# Reading an antibody interface on ClpS

A tyrosine sits just after a pair of aspartates in a loop of ClpS, the ATP-dependent Clp protease adapter protein from Rhizobiaceae. That loop, with nearby helices and strands, is the site addressed here by an antibody Fv.

Target sequence: MANDTTLKPTTKPKLERPKLYKVMLLNDDYTPREFVIMVLKAVFRMSEEAGYRVMMTAHKMGTSVVMVAAKDIAETKAQEAVDLAKAADFPLMFITEPEE

Starting design: VH: EVQLQQSGAELVKPGASVKLSCKASGYNFSSRHMHWVKQRPGRGLEWIGRIYPYNGDTKYNLKFKSKATLTVDKPSSTAYMQLSSLTSEDSAVYYCARLLNQFPRVFAYWGQGTTLTVSS VL: QAVVTQESALTTSPGETVTLTCRSSTGAITTSSYVNWVQEKPRHLFTGLIGGDFSRVPGVPARFSGSLIGNKAALTITGAQTEDEAIYFCALLTVRITVFGGGTKLTVL

Predicted starting complex, target first:
């Protein structure tokens, strides 16, 4: 008995999707609010209102999720943000963690 | 409420090392820098350095870079400062301290201090 | 390296206004210097007073205020109280520089 898959099956290949990663903003006591919001807008394309909420979440909780993306995108965006902070001599830190 | 509880007084001989501790409570220990400050009578306060417990990143006053080593133990919410090659100049009261936040940026939380006496 | 200089001692009376100053060897103190003020009372009791944005730590009496005067930072106590007798430290708190001044002993007679 042959498998009949010659007709246009609608089966999607069962691909394991790339593991997603969170980019996390870490709280710090040195970086001005305006700079944090500027980075969130410039690198992560946030509105000013969304940036403020993310910043305040990090302030209250210690960390805040900024975005979720494939590993290479998450790491690239986190590094762009960290590089902007280094250029301005601030200890502002973004890290990546797997999304569970 | 934020509390910083430091270890008890130490009496040590010159040339030894000592490890002072600062146990934090009432906040997310990993998310805030811990600072260390030295006070000798009549000499005011000297900033020793800071550590960010989340990743262990440190920054030292150049004067103390070869004297002090800052570490943390995150599970116990405890910061440590090891002082090496002790001399009488290291006799002082040592504080851990934390900033309130960035607004206002001020040393608002202080441990009670640990008196270190280096005596031959 | 930066040296932060304060008056070594000042004397005032209850009800008087007194101003303590803080100067940096590296140049004018500005809002980018993030000067903060702390009070030390006997038995090593440290209290944060004023942050670099001149806001008061919650619970600090309104008689304490921070400002810039010329090239210096200033802590003003408007209507000094006898319990204000203490040692007052300023500190620079930038990401690069954390330096305390020598402290000002304020006597209230």
């Amino acid at each position: 008995m042959a498998n009949d898959t010659t007709l246009k099956p609608t089966t999607k290949p069962k691909l394991e999707r790339p593991k997603l990663y969170k980019v996390m903003l870490l709280n710090d006591d040195y970086t001005p609010r305006e700079f944090v919001i500027m980075v969130l807008k410039a690198v992560f394309r946030m509105s000013e209102e969304a940036g403020y909420r993310v910043m305040m979440t990090a302030h209250k909780m210690g960390t805040s999720v900024v975005m979720v993306a494939a590993k290479d995108i998450a790491e690239t965006k986190a590094q762009e943000a960290v590089d902007l902070a280094k250029a301005a001599d601030f200890p502002l830190m973004f890290i990546t963690e797997p999304e569970e | 409420e934020v509390q910083l509880q430091q270890s008890g007084a130490e009496l040590v001989k010159p040339g030894a090392s000592v490890k002072l501790s600062c146990k934090a409570s009432g906040y997310n220990f990993s998310s805030r820098h811990m600072h260390w400050v030295k006070q000798r009578p009549g000499r005011g306060l000297e900033w020793i350095g800071r550590i960010y417990p989340y990743n262990g990143d440190t920054k030292y006053n150049l004067k103390f870079k070869s004297k002090a080593t800052l570490t943390v133990d995150k599970p116990s919410s405890t910061a440590y400062m090891q002082l090496s090659s002790l001399t009488s100049e290291d006799s002082a009261v040592y504080y851990c301290a934390r900033l309130l936040n960035q607004f206002p940026r001020v040393f608002a939380y202080w441990g009670q201090g640990t008196t270190l006496t280096v005596s031959s | 390296q930066a040296v932060v200089t304060q008056e070594s001692a000042l004397t005032t009376s209850p009800g008087e206004t007194v101003t303590l100053t803080c100067r940096s060897s590296t140049g004018a103190i500005t809002t980018s210097s993030y000067v903060n003020w702390v009070q030390e009372k006997p038995r090593h009791l440290f209290t944060g007073l004023i942050g670099g944005d001149f806001s008061r730590v919650p619970g600090v009496p309104a008689r304490f205020s921070g400002s810039l005067i010329g090239n210096k930072a200033a802590l003003t106590i408007t209507g000094a109280q006898t319990e204000d007798e203490a040692i007052y430290f300023c500190a620079l708190l930038t990401v690069r520089i954390t330096v305390f001044g020598g402290g000002t002993k304020l006597t209230v007679l």

Every structure and every effect on binding comes from computational prediction, with nothing measured. Numbering runs sequentially along each chain. Antibody residues are marked heavy or light, and all others belong to the target. Each mutant is built on, and compared with, the best design so far, called the template.

## The aspartate loop and its neighbors

The first mutant pairs heavy Ser30Asn with heavy Gln102Arg. The serine has no steady contact, while the glutamine lies against Asp29 and Pro32 and hydrogen-bonds to the backbone of Thr31 and Arg33. What is your call: keep, cut, or indifferent? Keep; predicted binding improves, and this becomes the template. Heavy Asn30 stays out of contact, but heavy Arg102 forms a salt bridge with Asp28 and hydrogen-bonds to Asn27 and the loop backbone. A positive charge plausibly suits this acidic loop, though the pair shares the credit.

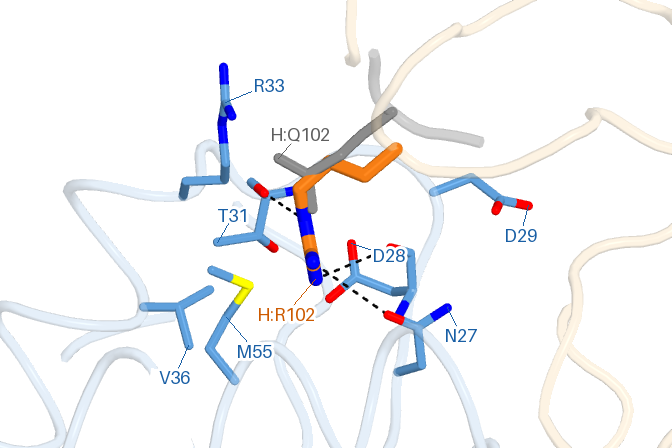
Heavy Gln102Arg near Asn27, Asp28, Asp29 and Thr31, with the old side chain gray, the new one orange and target residues blue. The close-ups each come from a single predicted structure, whose polar contacts are dashed; the text goes by what most predictions agree on, which may be fewer bonds.

Heavy Tyr54 rests on Leu26, Met93 and Ile95. What is the verdict on heavy Tyr54Lys? Strongly detrimental, by prediction. No reliable pose emerges. A charged, flexible chain is probably a poor substitute for a ring on this hydrophobic patch.

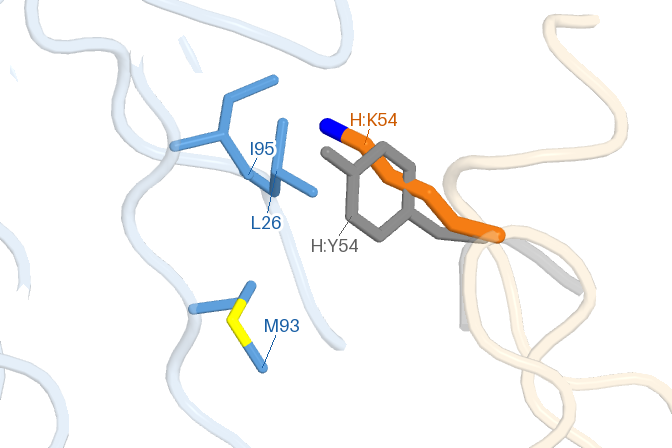
Heavy Tyr54Lys, laid onto the template's pose, beside Leu26, Met93 and Ile95.

Heavy Asn101 lies against His59 and hydrogen-bonds to it and to Asn27. Does heavy Asn101Pro compromise recognition of the target? Yes, predicted recognition suffers badly, and the complex cannot be placed with confidence. Proline offers no polar side chain and restricts the backbone, and either might matter.

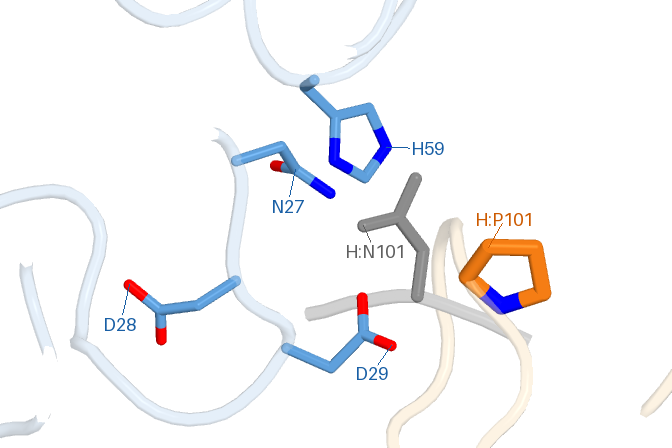
Heavy Asn101Pro near Asn27, Asp28, Asp29 and His59.

## The CDR3 loops and their surroundings

Light Ile97 makes no lasting contact with the target. Does light Ile97Gly reduce binding? Yes, predicted binding drops sharply, with no trustworthy pose. Contacts do not explain this; perhaps the isoleucine supports its own loop.

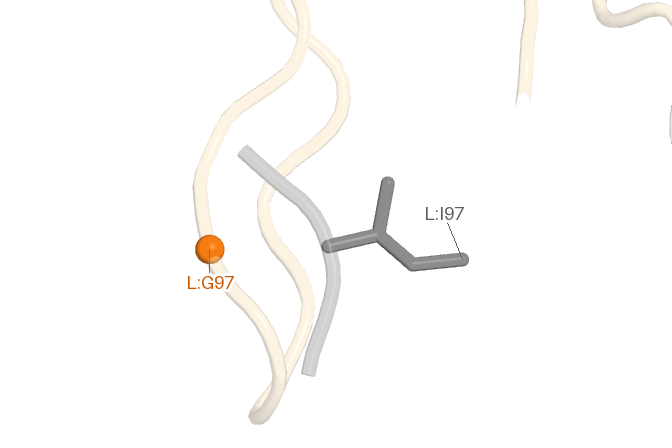
Light Ile97Gly, laid onto the template's pose, with no target residue close enough to draw.

Heavy Tyr52 grazes Leu26, Asn27 and Met93, and heavy Arg102 pairs with Asp28. Would dropping the mutant with heavy Tyr52Ile and heavy Arg102Tyr mean missing a better binder? No, predicted binding declines steeply. The isoleucine only brushes Pro91, the new tyrosine lies against His59, and salt bridges to both aspartates disappear. Lost charge pairing is a likely cause, but either substitution could contribute.

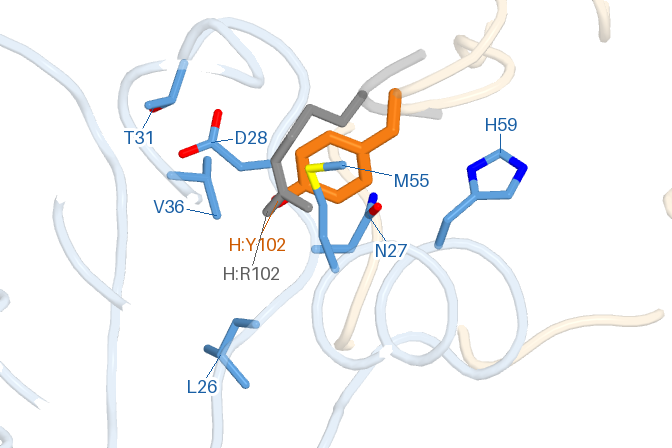
Heavy Arg102Tyr, with the old binder laid onto the new pose, near Asn27, Asp28, Thr31 and His59.

Heavy Leu99Asn and heavy Arg102Thr together replace a leucine touching Asp29 and Tyr30 and the arginine bound to Asp28. Keep or cut? Cut; modelled binding is far worse, and no dependable pose remains. Losing both nonpolar packing and a charge may be too much, though their effects cannot be separated.

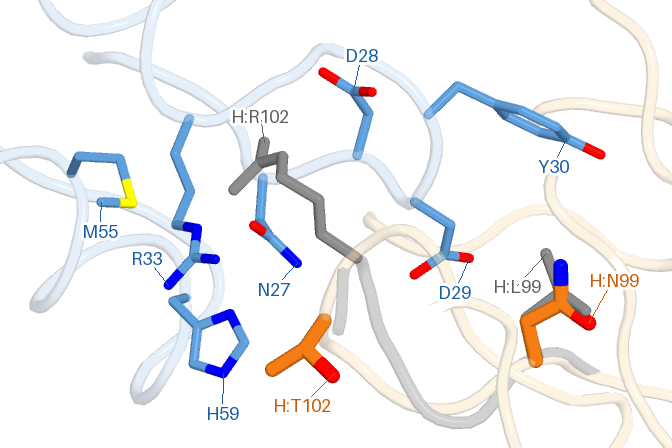
Heavy Arg102Thr and Leu99Asn, laid onto the template's pose, near Asp28, Asp29 and Tyr30.

Heavy Pro104 has no consistent target contact. Your verdict on heavy Pro104Ile? Beneficial in the prediction, so it joins the template. The isoleucine makes no steady contact either. Elsewhere, heavy Ser31 gains contacts with Asn27 and Gly62, while some contacts with Tyr30 and Met93 fade. The effect seems indirect, possibly because removing proline lets the loop settle differently.

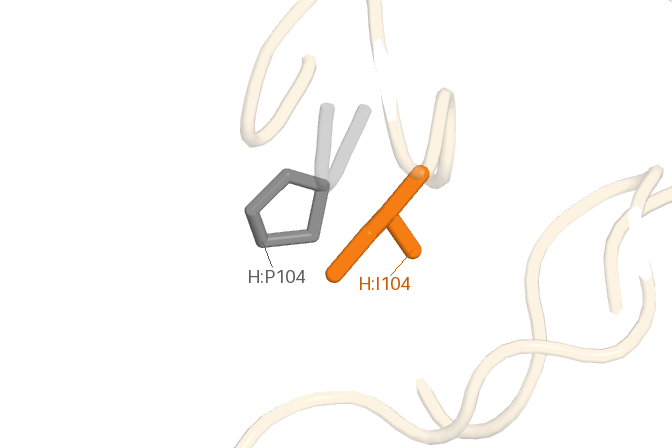
Heavy Pro104Ile, with no target residue close enough to draw.

Heavy Arg102 now reaches Val36 and Met55 while holding Asp28 and the loop backbone. Does heavy Arg102Gln, alone, compromise recognition? Yes, severely, according to the model. Glutamine merely rests against Asp29 and Tyr30. This isolates the arginine's value, which probably comes from its charge and reach together.

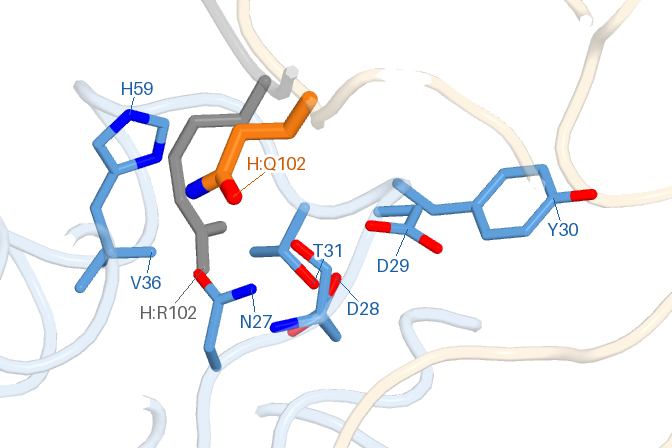
Heavy Arg102Gln near Asp28, Asp29, Tyr30 and Thr31.

Heavy Asn101 leans on His59 in this template. Does heavy Asn101Gln reduce binding? Yes, the computed loss is large. Glutamine actually gains a hydrogen bond to His59, but heavy Arg32 loses its bond to that residue's backbone and its packing on Asp29. The extra methylene may disturb the neighbors, so an added hydrogen bond is no guarantee of progress.

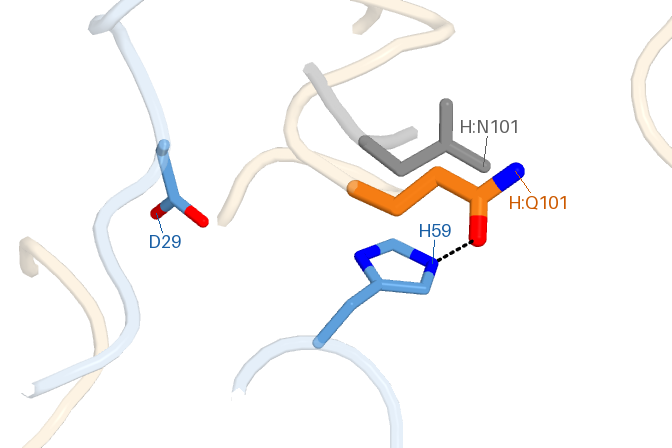
Heavy Asn101Gln beside Asp29 and His59.

## From the hydrophobic strands to Tyr30

Heavy Arg50 touches Tyr30, and heavy Tyr54 covers Leu26 and Ile95. Would we miss a better binder by discarding the combination of heavy Arg50Ile and heavy Tyr54Trp? No, binding is expected to decline. Tryptophan keeps the same partners, but isoleucine scarcely reaches Tyr30, and heavy Arg32 loses its salt bridge to Asp29. The shorter chain or the bulkier ring could be responsible.

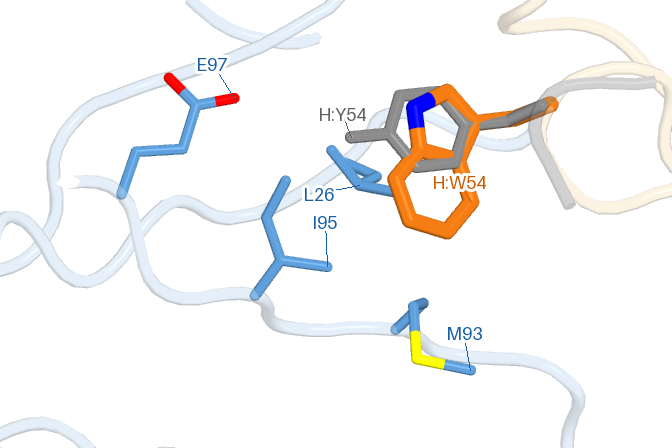
Heavy Tyr54Trp beside Leu26, Met93, Ile95 and Glu97.

Heavy Ser31 touches Gly62 and makes a backbone hydrogen bond to Asn27. How would you call heavy Ser31Gly? Cut; predicted binding worsens. Glycine only skims Asn27 and Asp28, and the hydrogen bond is gone. A side chain here probably supplies packing and steadies the backbone.

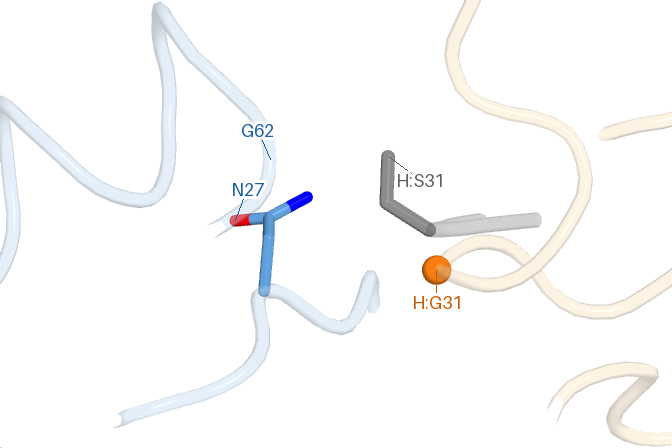
Heavy Ser31Gly near Asn27 and Gly62.

Heavy Arg102Asn replaces the side chain spanning Asp28, Val36 and Met55. The verdict? Very detrimental in the model. Asparagine retains only a contact with Asp29. Like glutamine, it is polar but appears to lack the length and charge this site favors.

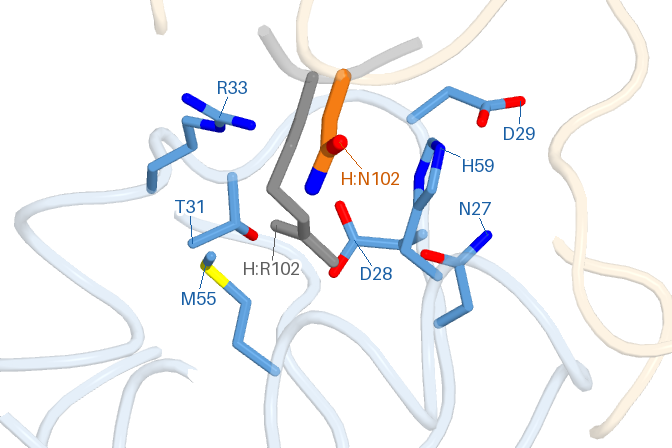
Heavy Arg102Asn near Asp28, Asp29, Thr31 and Met55.

Heavy Leu99 sits against Asp29 and Tyr30. Does heavy Leu99Tyr compromise recognition? Yes, predicted recognition weakens. The ring touches only Asp29, and heavy Arg102 loses Met55. Leucine's compact nonpolar shape seems to fit this space better.

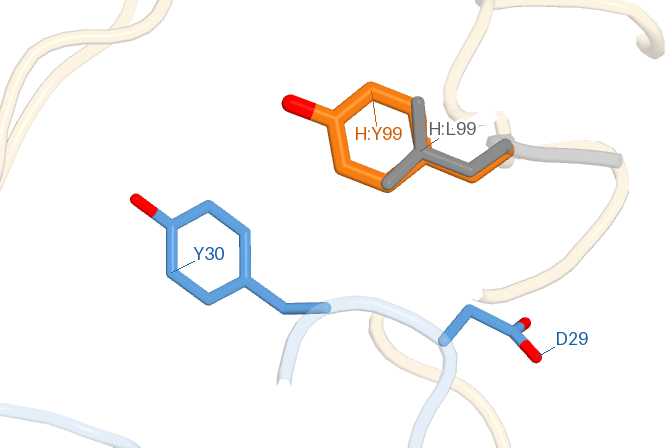
Heavy Leu99Tyr beside Asp29 and Tyr30.

Heavy Tyr54 lies on Leu26 and Ile95, while heavy Arg105 touches Pro32 and bonds to the Tyr30 backbone. Do heavy Tyr54Asp and heavy Arg105Lys together reduce binding? Yes, by a wide predicted margin. Lysine preserves the backbone bond, but aspartate hardly meets Leu26, and the salt bridge from heavy Arg32 to Asp29 breaks. Charge on the hydrophobic patch is again a suspect, although the lysine cannot be cleared.

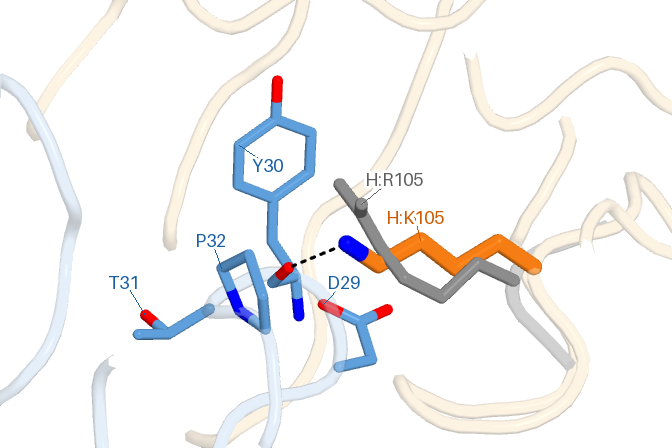
Heavy Arg105Lys near Asp29, Tyr30, Thr31 and Pro32.

## Around Leu26 and His59

Heavy Ser31Phe replaces the small residue that contacts Asn27 and Gly62. Would leaving it off the panel mean missing a better binder? Yes, it is predicted to bind better and becomes the template. Phenylalanine keeps the backbone bond to Asn27 and spreads across Leu26, Gly62 and Thr63. It apparently covers surface that serine and glycine leave open.

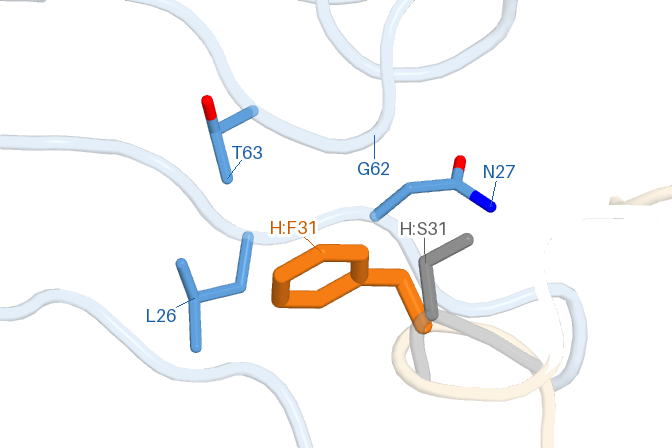
Heavy Ser31Phe beside Leu26, Asn27, Gly62 and Thr63.

Heavy Tyr52 touches Leu26 and hydrogen-bonds to the Asn27 backbone. Is heavy Tyr52Trp one to keep, cut, or shrug at? Cut; computed binding worsens. Tryptophan reaches Leu26, Asp28 and Met93 but gives up the hydrogen bond. Heavy Tyr54 also loses Ile95, and heavy Arg32 its salt bridge. The larger ring probably displaces useful contacts.

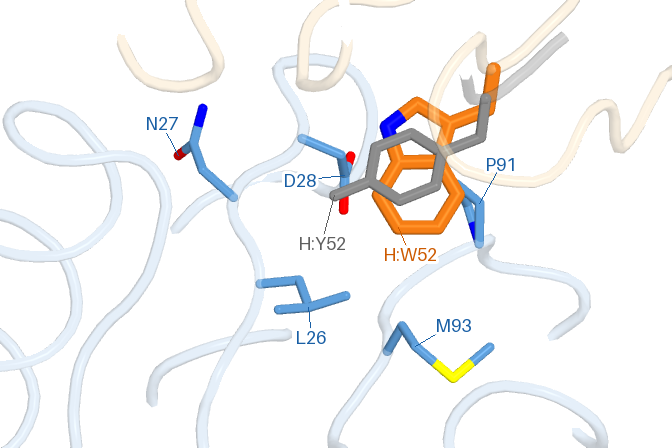
Heavy Tyr52Trp near Leu26, Asn27, Asp28 and Met93.

Heavy Asn101 still rests against His59. Where do you stand on heavy Asn101Asp? It is about neutral in the prediction, so the template keeps asparagine. Aspartate holds the same contact. Set beside proline and glutamine, this suggests that size and shape matter more here than charge.

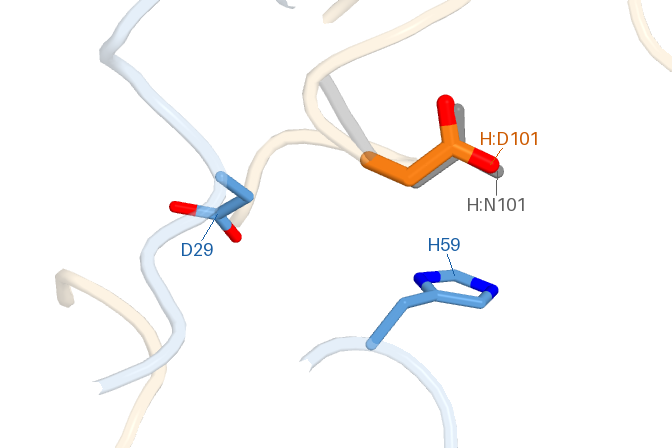
Heavy Asn101Asp beside Asp29 and His59.

Heavy Arg32 forms a salt bridge with Asp29 and bonds to the His59 backbone. Does heavy Arg32Tyr compromise recognition? Yes, modelled recognition declines. Tyrosine still touches Asp29 but makes neither bond, and heavy Arg98 loses its own salt bridge to that aspartate. Packing alone seems unable to replace charge pairing.

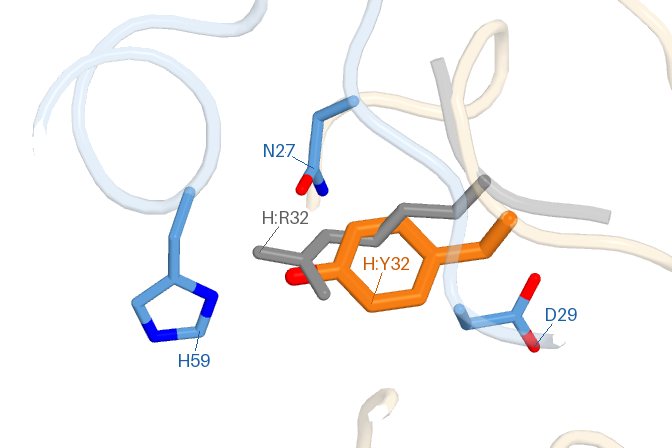
Heavy Arg32Tyr near Asn27, Asp29 and His59.

## What the ClpS site wants

The best design carries heavy Ser30Asn, Ser31Phe, Gln102Arg and Pro104Ile. It is predicted to bind far better than the start, with a confidently modelled interface.

Final design: VH: EVQLQQSGAELVKPGASVKLSCKASGYNFNFRHMHWVKQRPGRGLEWIGRIYPYNGDTKYNLKFKSKATLTVDKPSSTAYMQLSSLTSEDSAVYYCARLLNRFIRVFAYWGQGTTLTVSS VL: QAVVTQESALTTSPGETVTLTCRSSTGAITTSSYVNWVQEKPRHLFTGLIGGDFSRVPGVPARFSGSLIGNKAALTITGAQTEDEAIYFCALLTVRITVFGGGTKLTVL

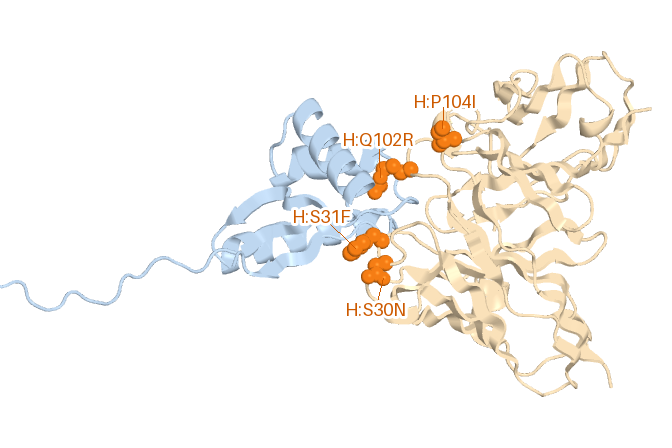
The final complex, with the target pale blue, the binder pale orange and side chains that differ from the start shown as orange spheres.

The predictions favor arginines facing the acidic loop: heavy Arg102 at Asp28, and heavy Arg32, supported by heavy Arg98, at Asp29. Along Leu26 and its neighbors they favor aromatic rings, namely heavy Phe31, Tyr52 and Tyr54. They also favor a compact leucine at heavy 99 beside Tyr30, a short asparagine or aspartate at heavy 101 beside His59, and isoleucine over proline at heavy 104. Heavy Phe103 on Met55 and Met56, and salt bridges from heavy Lys59 and light Arg96 to Asp89, add to the modelled interface, though none of these is tested by substitution.

The predictions argue against neutralizing heavy Arg32 or Arg102, putting charge at heavy 54, enlarging heavy 52, 99 or 101, placing proline at heavy 101, and trimming heavy 31 or light 97 to glycine. As light Ile97 and heavy Ile104 suggest, a residue can matter without any steady contact with the target.